The target is the 5'-deoxynucleotidase from Caldisphaera.

Target sequence: MSKIDELIYSLNSIARSGWMIKGIEPCKAETVSQHLFASSLIALEISSKLNNVDKYKAASIALIHDIGEAIIGDISKTANIDKSKSEKDAINSLDINNEIKKLYYEFESSNTIEGIIAKISDLLSTYIISLKYEREGYNVNSIKDNVKEEIINLSKKYNLENIIIDFLKGLDKTNK

Starting minibinder sequence: SKLTLIEYLRIIKGLQVAEFNYWKKNGYTLDVDEELLKGYIKVLKREVKDKKLAKKIIKDFKKAKDIEEIYKILHKYKN

In silico complex, binder last:
């Protein structure tokens, strides 16, 4: 069996711990693969509205940014440097094309516009899902508010405010 | 030897159920204490067909400091 199919099956099976911590059962919680899909789709959507951005690269970075979780699981992040090293070790240990590993490092480095869009899209994916869980009656406010604040901060830092704020406004309107 | 793909995927889901139940009772932690470890062992005994393989994995799980190590160990036993 090829290594890419085992990677896909693993990512489909791993529920995101951040939702489980908020009381969403593993069988209902968003999987890593679902999160990566949503992140990639958002990155493609946002990048398509911008000039001088490689939208396919932005979407590709977003698609793969968390694939190391196939090895270490999805663990709610704390400010712990050992976990950052574990993510790098997990990515490097995967039997996948080195071009995919390079996209992970571009996500981590935050030194390209495509990597920044991927980071914002990662946070937007979490924000969108937090709105769904809130409608279902779960108390996810801390996650929702924290990711919204970080989205706004990154958009200001990298001059993406106009498109990102409009995107957020659209999400907030449809949630009501 | 190694876990079949189906065993491996079922174990992942079982471990997350054990973690969810543990965190609901005890609060969130990455540490593996005796209570969480017992939950993990129950999953391994249920899902691993080869009893000698299950014993090997249990022995390695007993050495793990935290949940991240548990998943790394499990991944090493993947076919």
């Amino acid at each position: 069996m090829s290594k890419i199919d085992e990677l896909i099956y693993s990512l489909n099976s791993i529920a995101r711990s951040g939702w489980m911590i908020k009381g969403i059962e593993p069988c209902k919680a968003e999987t890593v693969s679902q999160h990566l899909f949503a992140s990639s789709l958002i990155a493609l959507e946002i990048s398509s509205k911008l000039n001088n951005v490689d939208k396919y690269k932005a979407a590709s970075i977003a698609l793969i940014h968390d694939i190391g979780e196939a090895i270490i699981g999805d663990i709610s992040k704390t400010a712990n440097i050992d976990k950052s090293k574990s993510e790098k070790d997990a990515i490097n240990s995967l039997d996948i094309n080195n071009e995919i590993k390079k996209l992970y490092y571009e996500f981590e480095s935050s030194n390209t516009i495509e990597g920044i869009i991927a980071k914002i899209s990662d946070l937007l994916s979490t924000y969108i899902i937090s709105l769904k869980y809130e409608r279902e009656g779960y108390n996810v406010n801390s996650i929702k508010d924290n990711v919204k604040e970080e989205i706004i901060n990154l958009s200001k830092k990298y001059n993406l405010e106009n498109i990102i704020i409009d995107f957020l406004k659209g999400l907030d309107k449809t949630n009501k | 030897s190694k876990l079949t793909l189906i065993e491996y995927l079922r174990i992942i889901k079982g471990l997350q159920v054990a973690e969810f139940n543990y965190w609901k009772k005890n609060g969130y932690t990455l540490d593996v204490d005796e209570e969480l470890l017992k939950g993990y062992i129950k999953v391994l005994k249920r899902e691993v067909k080869d009893k000698k393989l299950a014993k090997k994995i249990i022995k390695d799980f007993k050495k793990a400091k935290d949940i991240e190590e548990i998943y790394k160990i499990l991944h090493k036993y993947k076919n």

Every verdict on binding here is computed from a predicted structure, so neither structures nor outcomes are measurements.

What happens when Leu5→Gln puts an amide in the binder's first helix?

Prediction: Computed binding goes down sharply, and the starting design remains the reference, the best so far on which each variant is built. Leu5 rests against the target's Tyr9, whereas with glutamine the model cannot place the binder reliably. That ring probably needs a nonpolar partner.

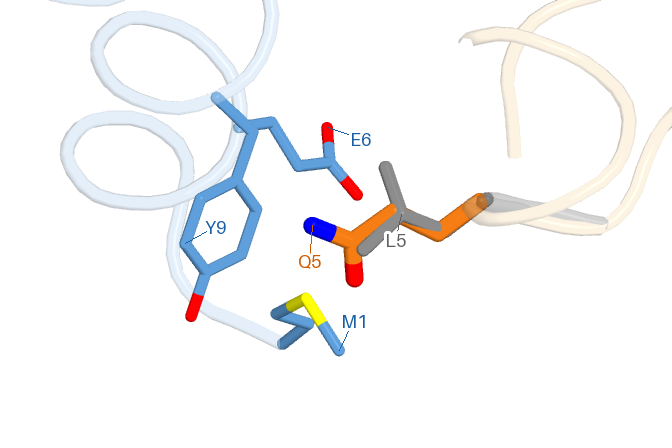
Leu5→Gln is overlaid on the reference pose near target Met1, Glu6 and Tyr9, with the old side chain gray, the new one orange and target residues blue. Here and below, any dashes link polar atoms that lie close in one sampled model; the text counts only contacts that most of the models share.

How does the binder fare with Glu68→Leu/Tyr71→Trp in its fourth helix?

Prediction: The modelled interface improves, and both changes enter the reference. Glu68 touches target Ile72 and Ile75 and hydrogen-bonds to Ser86; leucine meets Ile75 and Ile81. Trp71 keeps tyrosine's contacts with target Ile72 and Gly73 and adds Ile14. More hydrophobic surface plausibly suits these isoleucines, though neither change can be credited alone.

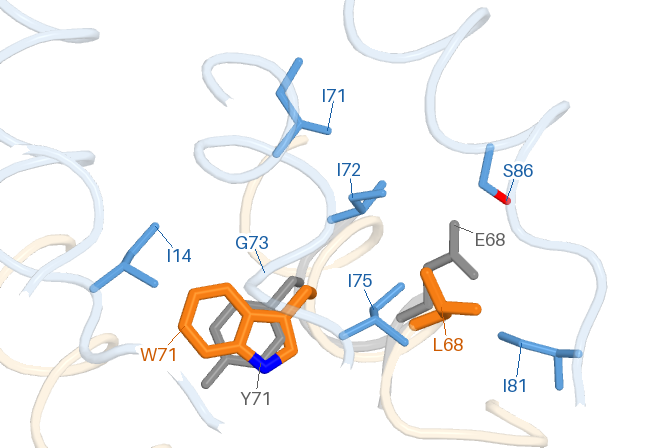
Glu68→Leu/Tyr71→Trp is shown with target Ile14, Ile72, Gly73, Ile75, Ile81 and Ser86.

Does moving a methyl branch, as in Leu68→Ile, matter?

Prediction: The predicted effect is positive, and Ile68 is carried forward. It stays on target Ile75 and trades Ile81 for Ile72. The two isomers are similarly hydrophobic, so shape is the likely difference.

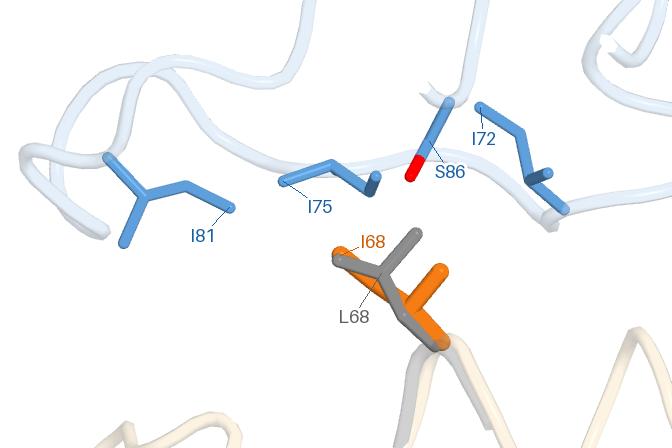
Leu68→Ile appears beside target Ile72, Ile75, Ile81 and Ser86.

What about Ile68→Met/His75→Leu, in the same helix?

Prediction: This variant is much less likely to bind, by the model. Met68 keeps target Ile75 but loses Ile72, while Leu75 touches target Ile71 just as histidine does. Flexible methionine may fit less snugly, but removing the histidine could also contribute.

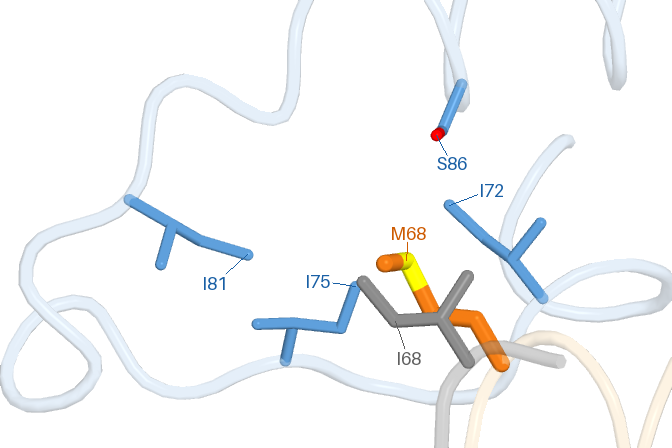
Ile68→Met is drawn with target Ile72, Ile75, Ile81 and Ser86.

Suppose the first helix carries Leu9→His/Phe20→Trp: what follows?

Prediction: The modelled interface deteriorates. His9 retains leucine's contact with target Tyr9 and adds Ser10. Like phenylalanine, Trp20 covers target Met20 and the loop from Gly23 to Pro26, and it also hydrogen-bonds to the Met20 backbone. These gains do not explain the decline, but they show that more contacts need not mean a better design.

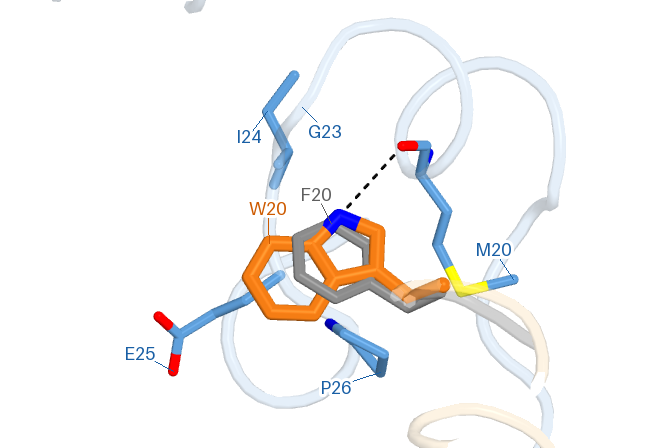
Phe20→Trp is shown against target Met20 and Gly23 through Pro26.

Where does Tyr8→Trp/Tyr28→Lys take the design?

Prediction: Computed binding falls steeply. Binder position 8, in the first helix, only grazes the target with either ring. Tyr28, in a binder loop, lies against target Ile21, Ser76, Thr78 and Ala79 and hydrogen-bonds to the Ser76 backbone; lysine retains only Ile21. Losing that broad coverage is the likelier cause, although the changes are not separated.

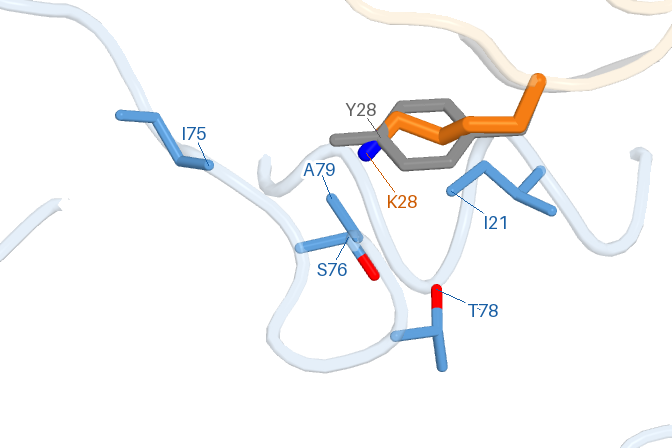
Tyr28→Lys appears among target Ile21, Ile75, Ser76, Thr78 and Ala79.

What should we expect from Gln16→Thr/Phe20→His, a turn apart on the first helix?

Prediction: The predicted effect is strongly negative. In the reference, Gln16 hydrogen-bonds to the backbone of target Ser13 and Ala15 and touches Ile14 and Pro26, next to the loop that binder Phe20 covers. The variant has no dependable docked arrangement. Threonine may be too short for those bonds and histidine too polar for that surface, and either or both could be responsible.

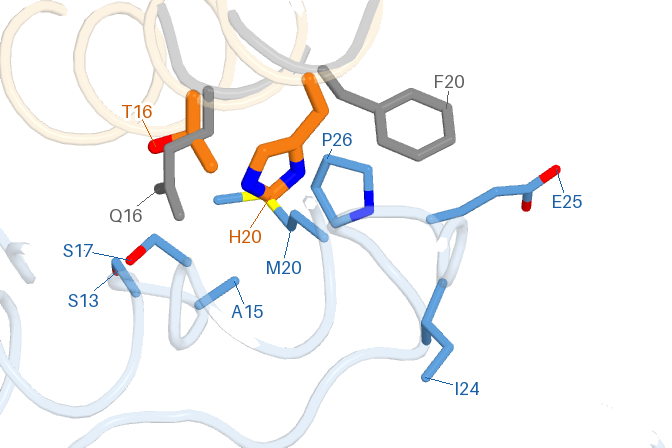
Gln16→Thr/Phe20→His is superimposed on the reference pose near target Ser13, Ala15, Met20 and Pro26.

How do the loop changes Leu30→Lys/Asn79→Tyr play out?

Prediction: Together they are expected to hurt. Lys30 touches target Ala79 and Ile81, as leucine does, and the binder's terminal Tyr79 leans on target Glu6, which asparagine only brushes. Neither position loses a partner, so one possible cost is placing a charge on a nonpolar patch.

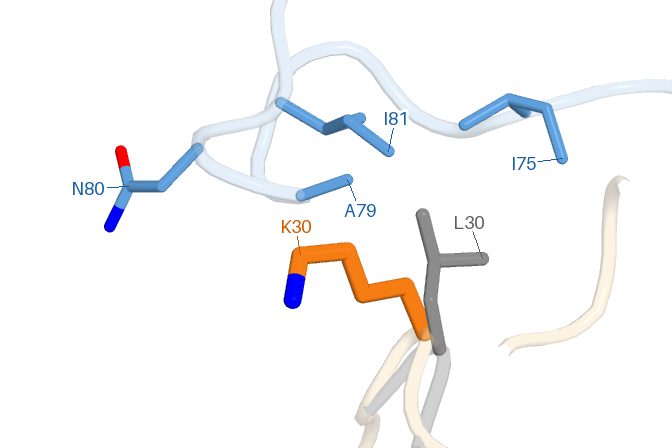
Leu30→Lys is drawn beside target Ile75, Ala79, Asn80 and Ile81.

And Ile68→His on its own?

Prediction: The modelled interface deteriorates badly. Histidine holds on to target Ile75 but not Ile72. Farther away, binder Gln16 loses its hydrogen bond to target Ser13 and its contact with Pro26. A polar ring seems ill suited to these isoleucines and may shift how the whole binder sits.

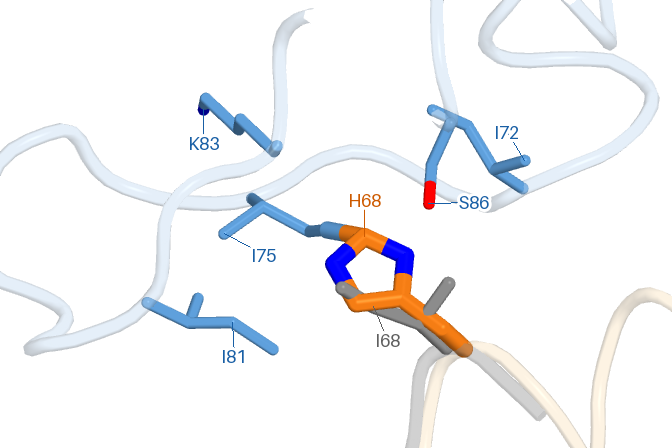
Ile68→His is shown with target Ile72, Ile75, Ile81, Lys83 and Ser86.

What does Leu3→Ile/Phe20→Trp do?

Prediction: Computed binding goes down. Binder position 3, in a loop, makes no lasting target contact before or after. Trp20 again keeps phenylalanine's partners and adds a hydrogen bond to the target's Met20 backbone. A second decline with tryptophan suggests the ring is too bulky, though neither variant tests it alone.

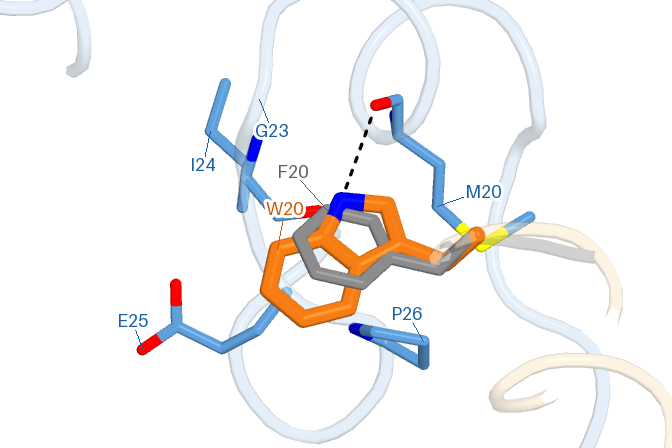
Phe20→Trp appears next to target Met20, Gly23, Ile24, Glu25 and Pro26.

Which way does Leu9→Asp/Ile68→Phe move things?

Prediction: The variant is less likely to bind, by the model. Asp9 gives up leucine's packing against target Tyr9 for a hydrogen bond to Ser13. Phe68 keeps target Ile72 and Ile75 and extends to Ile81 and Ser86. Uncovering the tyrosine may outweigh these gains, or phenylalanine may crowd its site.

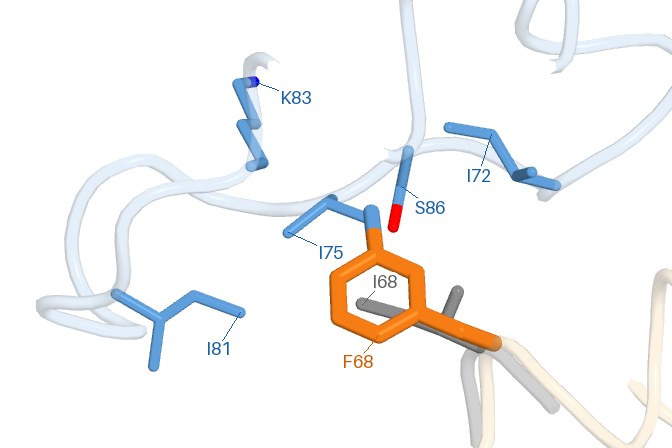
Ile68→Phe is drawn among target Ile72, Ile75, Ile81, Lys83 and Ser86.

What if Leu30→Phe places a ring in the binder's loop?

Prediction: Computed binding goes up, and this variant becomes the reference. Phe30 keeps target Ala79 and Ile81 and also reaches Ile75. Elsewhere, binder Gln16 gains target Met20 and binder Ile68 gains target Ser86, while binder Tyr28 loses its contact and hydrogen bond with target Ser76. Fuller coverage of the hydrophobic patch appears to be worth more than that bond.

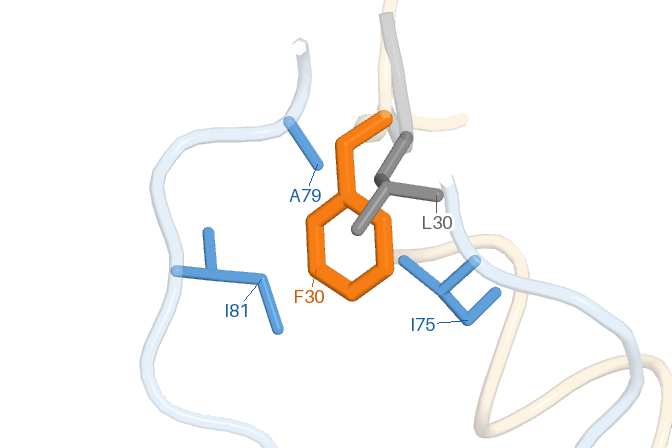
Leu30→Phe is shown beside target Ile75, Ala79 and Ile81.

How does the fourth helix take His75→Val?

Prediction: The predicted effect is negative. Both side chains touch target Ile71, so the contacts leave this result unexplained. A nonpolar neighbour is evidently no guarantee that a nonpolar replacement will help.

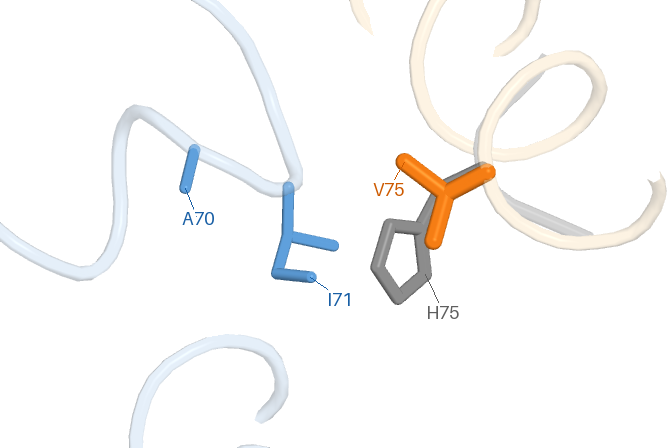
His75→Val appears with target Ala70 and Ile71.

What comes of exchanging a ring for a flexible chain in Phe20→Met?

Prediction: This change is expected to hurt. The new side chain still lies along target Gly23 to Pro26 but misses the target's own Met20. Binder Gln16 loses its bond to target Ser13, although binder Lys13 gains bonds to the backbone of target Ser13 and Pro26. A flat ring probably spans this surface better.

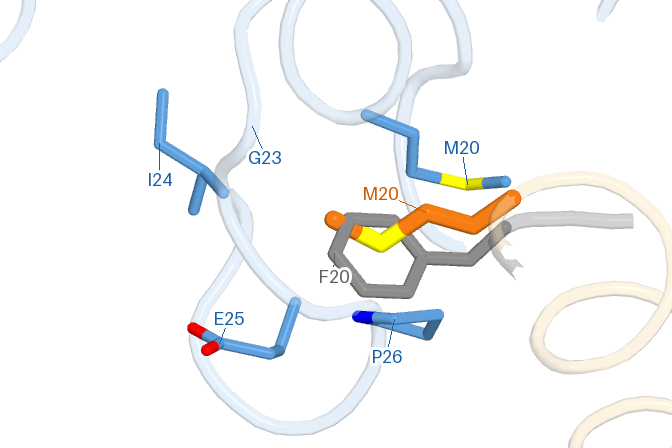
Binder Phe20→Met is drawn against target Met20 and Gly23 through Pro26.

What is the effect of Trp23→Ser, farther along the first helix?

Prediction: By the model, the variant is far less likely to bind. Trp23 lies across target Ser17, Met20 and Ile21, whereas serine makes no persistent contact. Binder Tyr28 also loses target Thr78. The large indole presumably buries a stretch of target helix that serine cannot reach.

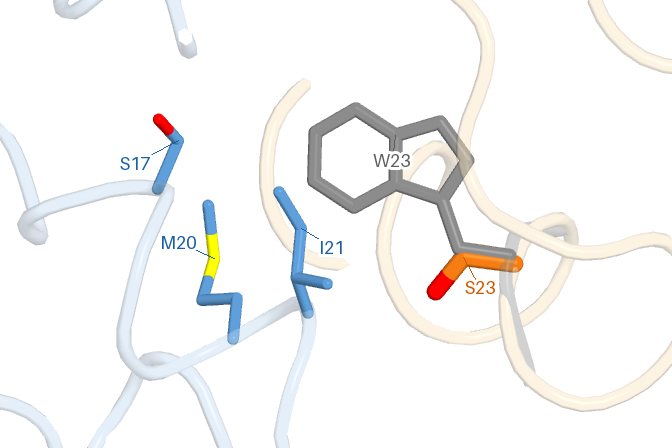
Trp23→Ser is shown with target Ser17, Met20 and Ile21.

How does Tyr28→Ile, in the loop, compare with the reference?

Prediction: The modelled interface deteriorates. Isoleucine keeps target Ile21 but loses Thr78 and Ala79, and new contacts from binder Phe30 to target Ile21 and Ser76 do not compensate. Lysine shrinks the footprint similarly, which suggests this position needs tyrosine's reach and breadth.

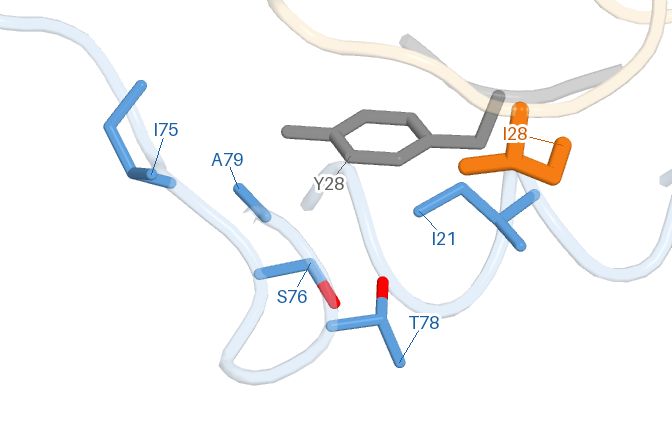
Tyr28→Ile appears near target Ile21, Ile75, Ser76, Thr78 and Ala79.

What does a hydroxyl do here, added by Phe20→Tyr?

Prediction: Computed binding is about unchanged, and the reference keeps Phe20. Tyrosine covers the same target residues and hydrogen-bonds to the backbone of target Gly23, while binder Gln16 loses target Pro26. The shared six-membered ring seems to do the work.

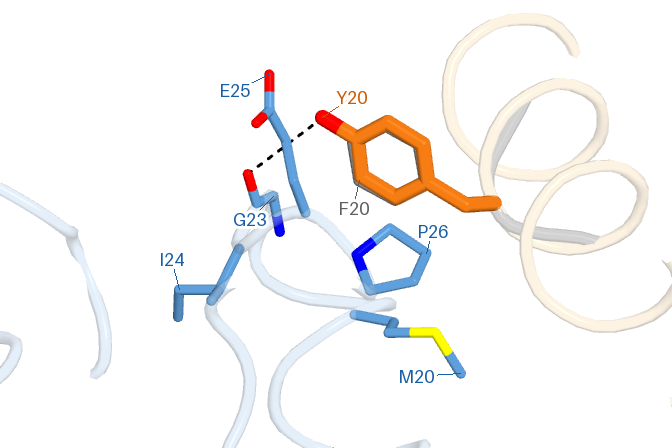
Phe20→Tyr is drawn with target Met20, Gly23, Ile24, Glu25 and Pro26.

The best design overall carries Leu30→Phe/Glu68→Ile/Tyr71→Trp. Its interface is confidently predicted, and by the model it is far more likely to bind than the start.

Final sequence: SKLTLIEYLRIIKGLQVAEFNYWKKNGYTFDVDEELLKGYIKVLKREVKDKKLAKKIIKDFKKAKDIIEIWKILHKYKN

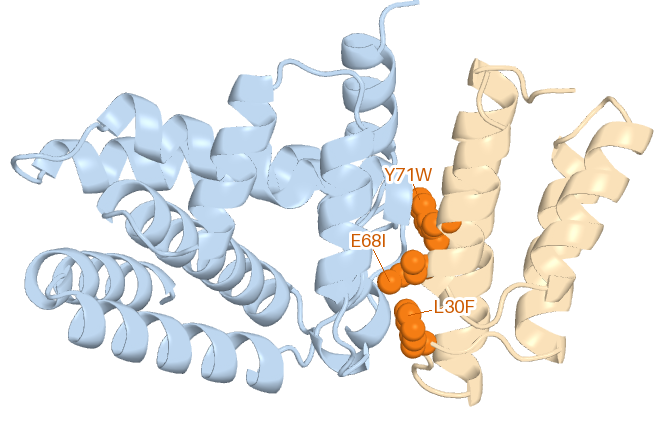
The whole final complex shows the target in pale blue and the binder in pale orange, with binder Phe30, Ile68 and Trp71 as orange spheres.

So what does this target want from a binder? The predictions favor well-fitted hydrophobic side chains on its isoleucine-rich surface: binder Phe30 on target Ile75, Ala79 and Ile81, and binder Ile68 across target Ile72 and Ile75. Binder Trp71, tested only in a pair, covers target Ile14, Ile72 and Gly73. They also favor keeping the binder's other interface rings: phenylalanine or tyrosine at 20 for target Met20 and the nearby loop, Trp23 and Tyr28 around target Ile21, and His75 beside target Ile71. Binder Leu5 belongs against target Tyr9, and paired changes give weaker support for keeping binder Leu9 there and binder Gln16 bonded to the target's backbone.

The predictions disfavor polar or charged side chains on the nonpolar patches, and replacing these rings with small or flexible chains. Extra bulk or an added hydrogen bond, as tried at binder position 20, is not in itself a reason to expect tighter binding.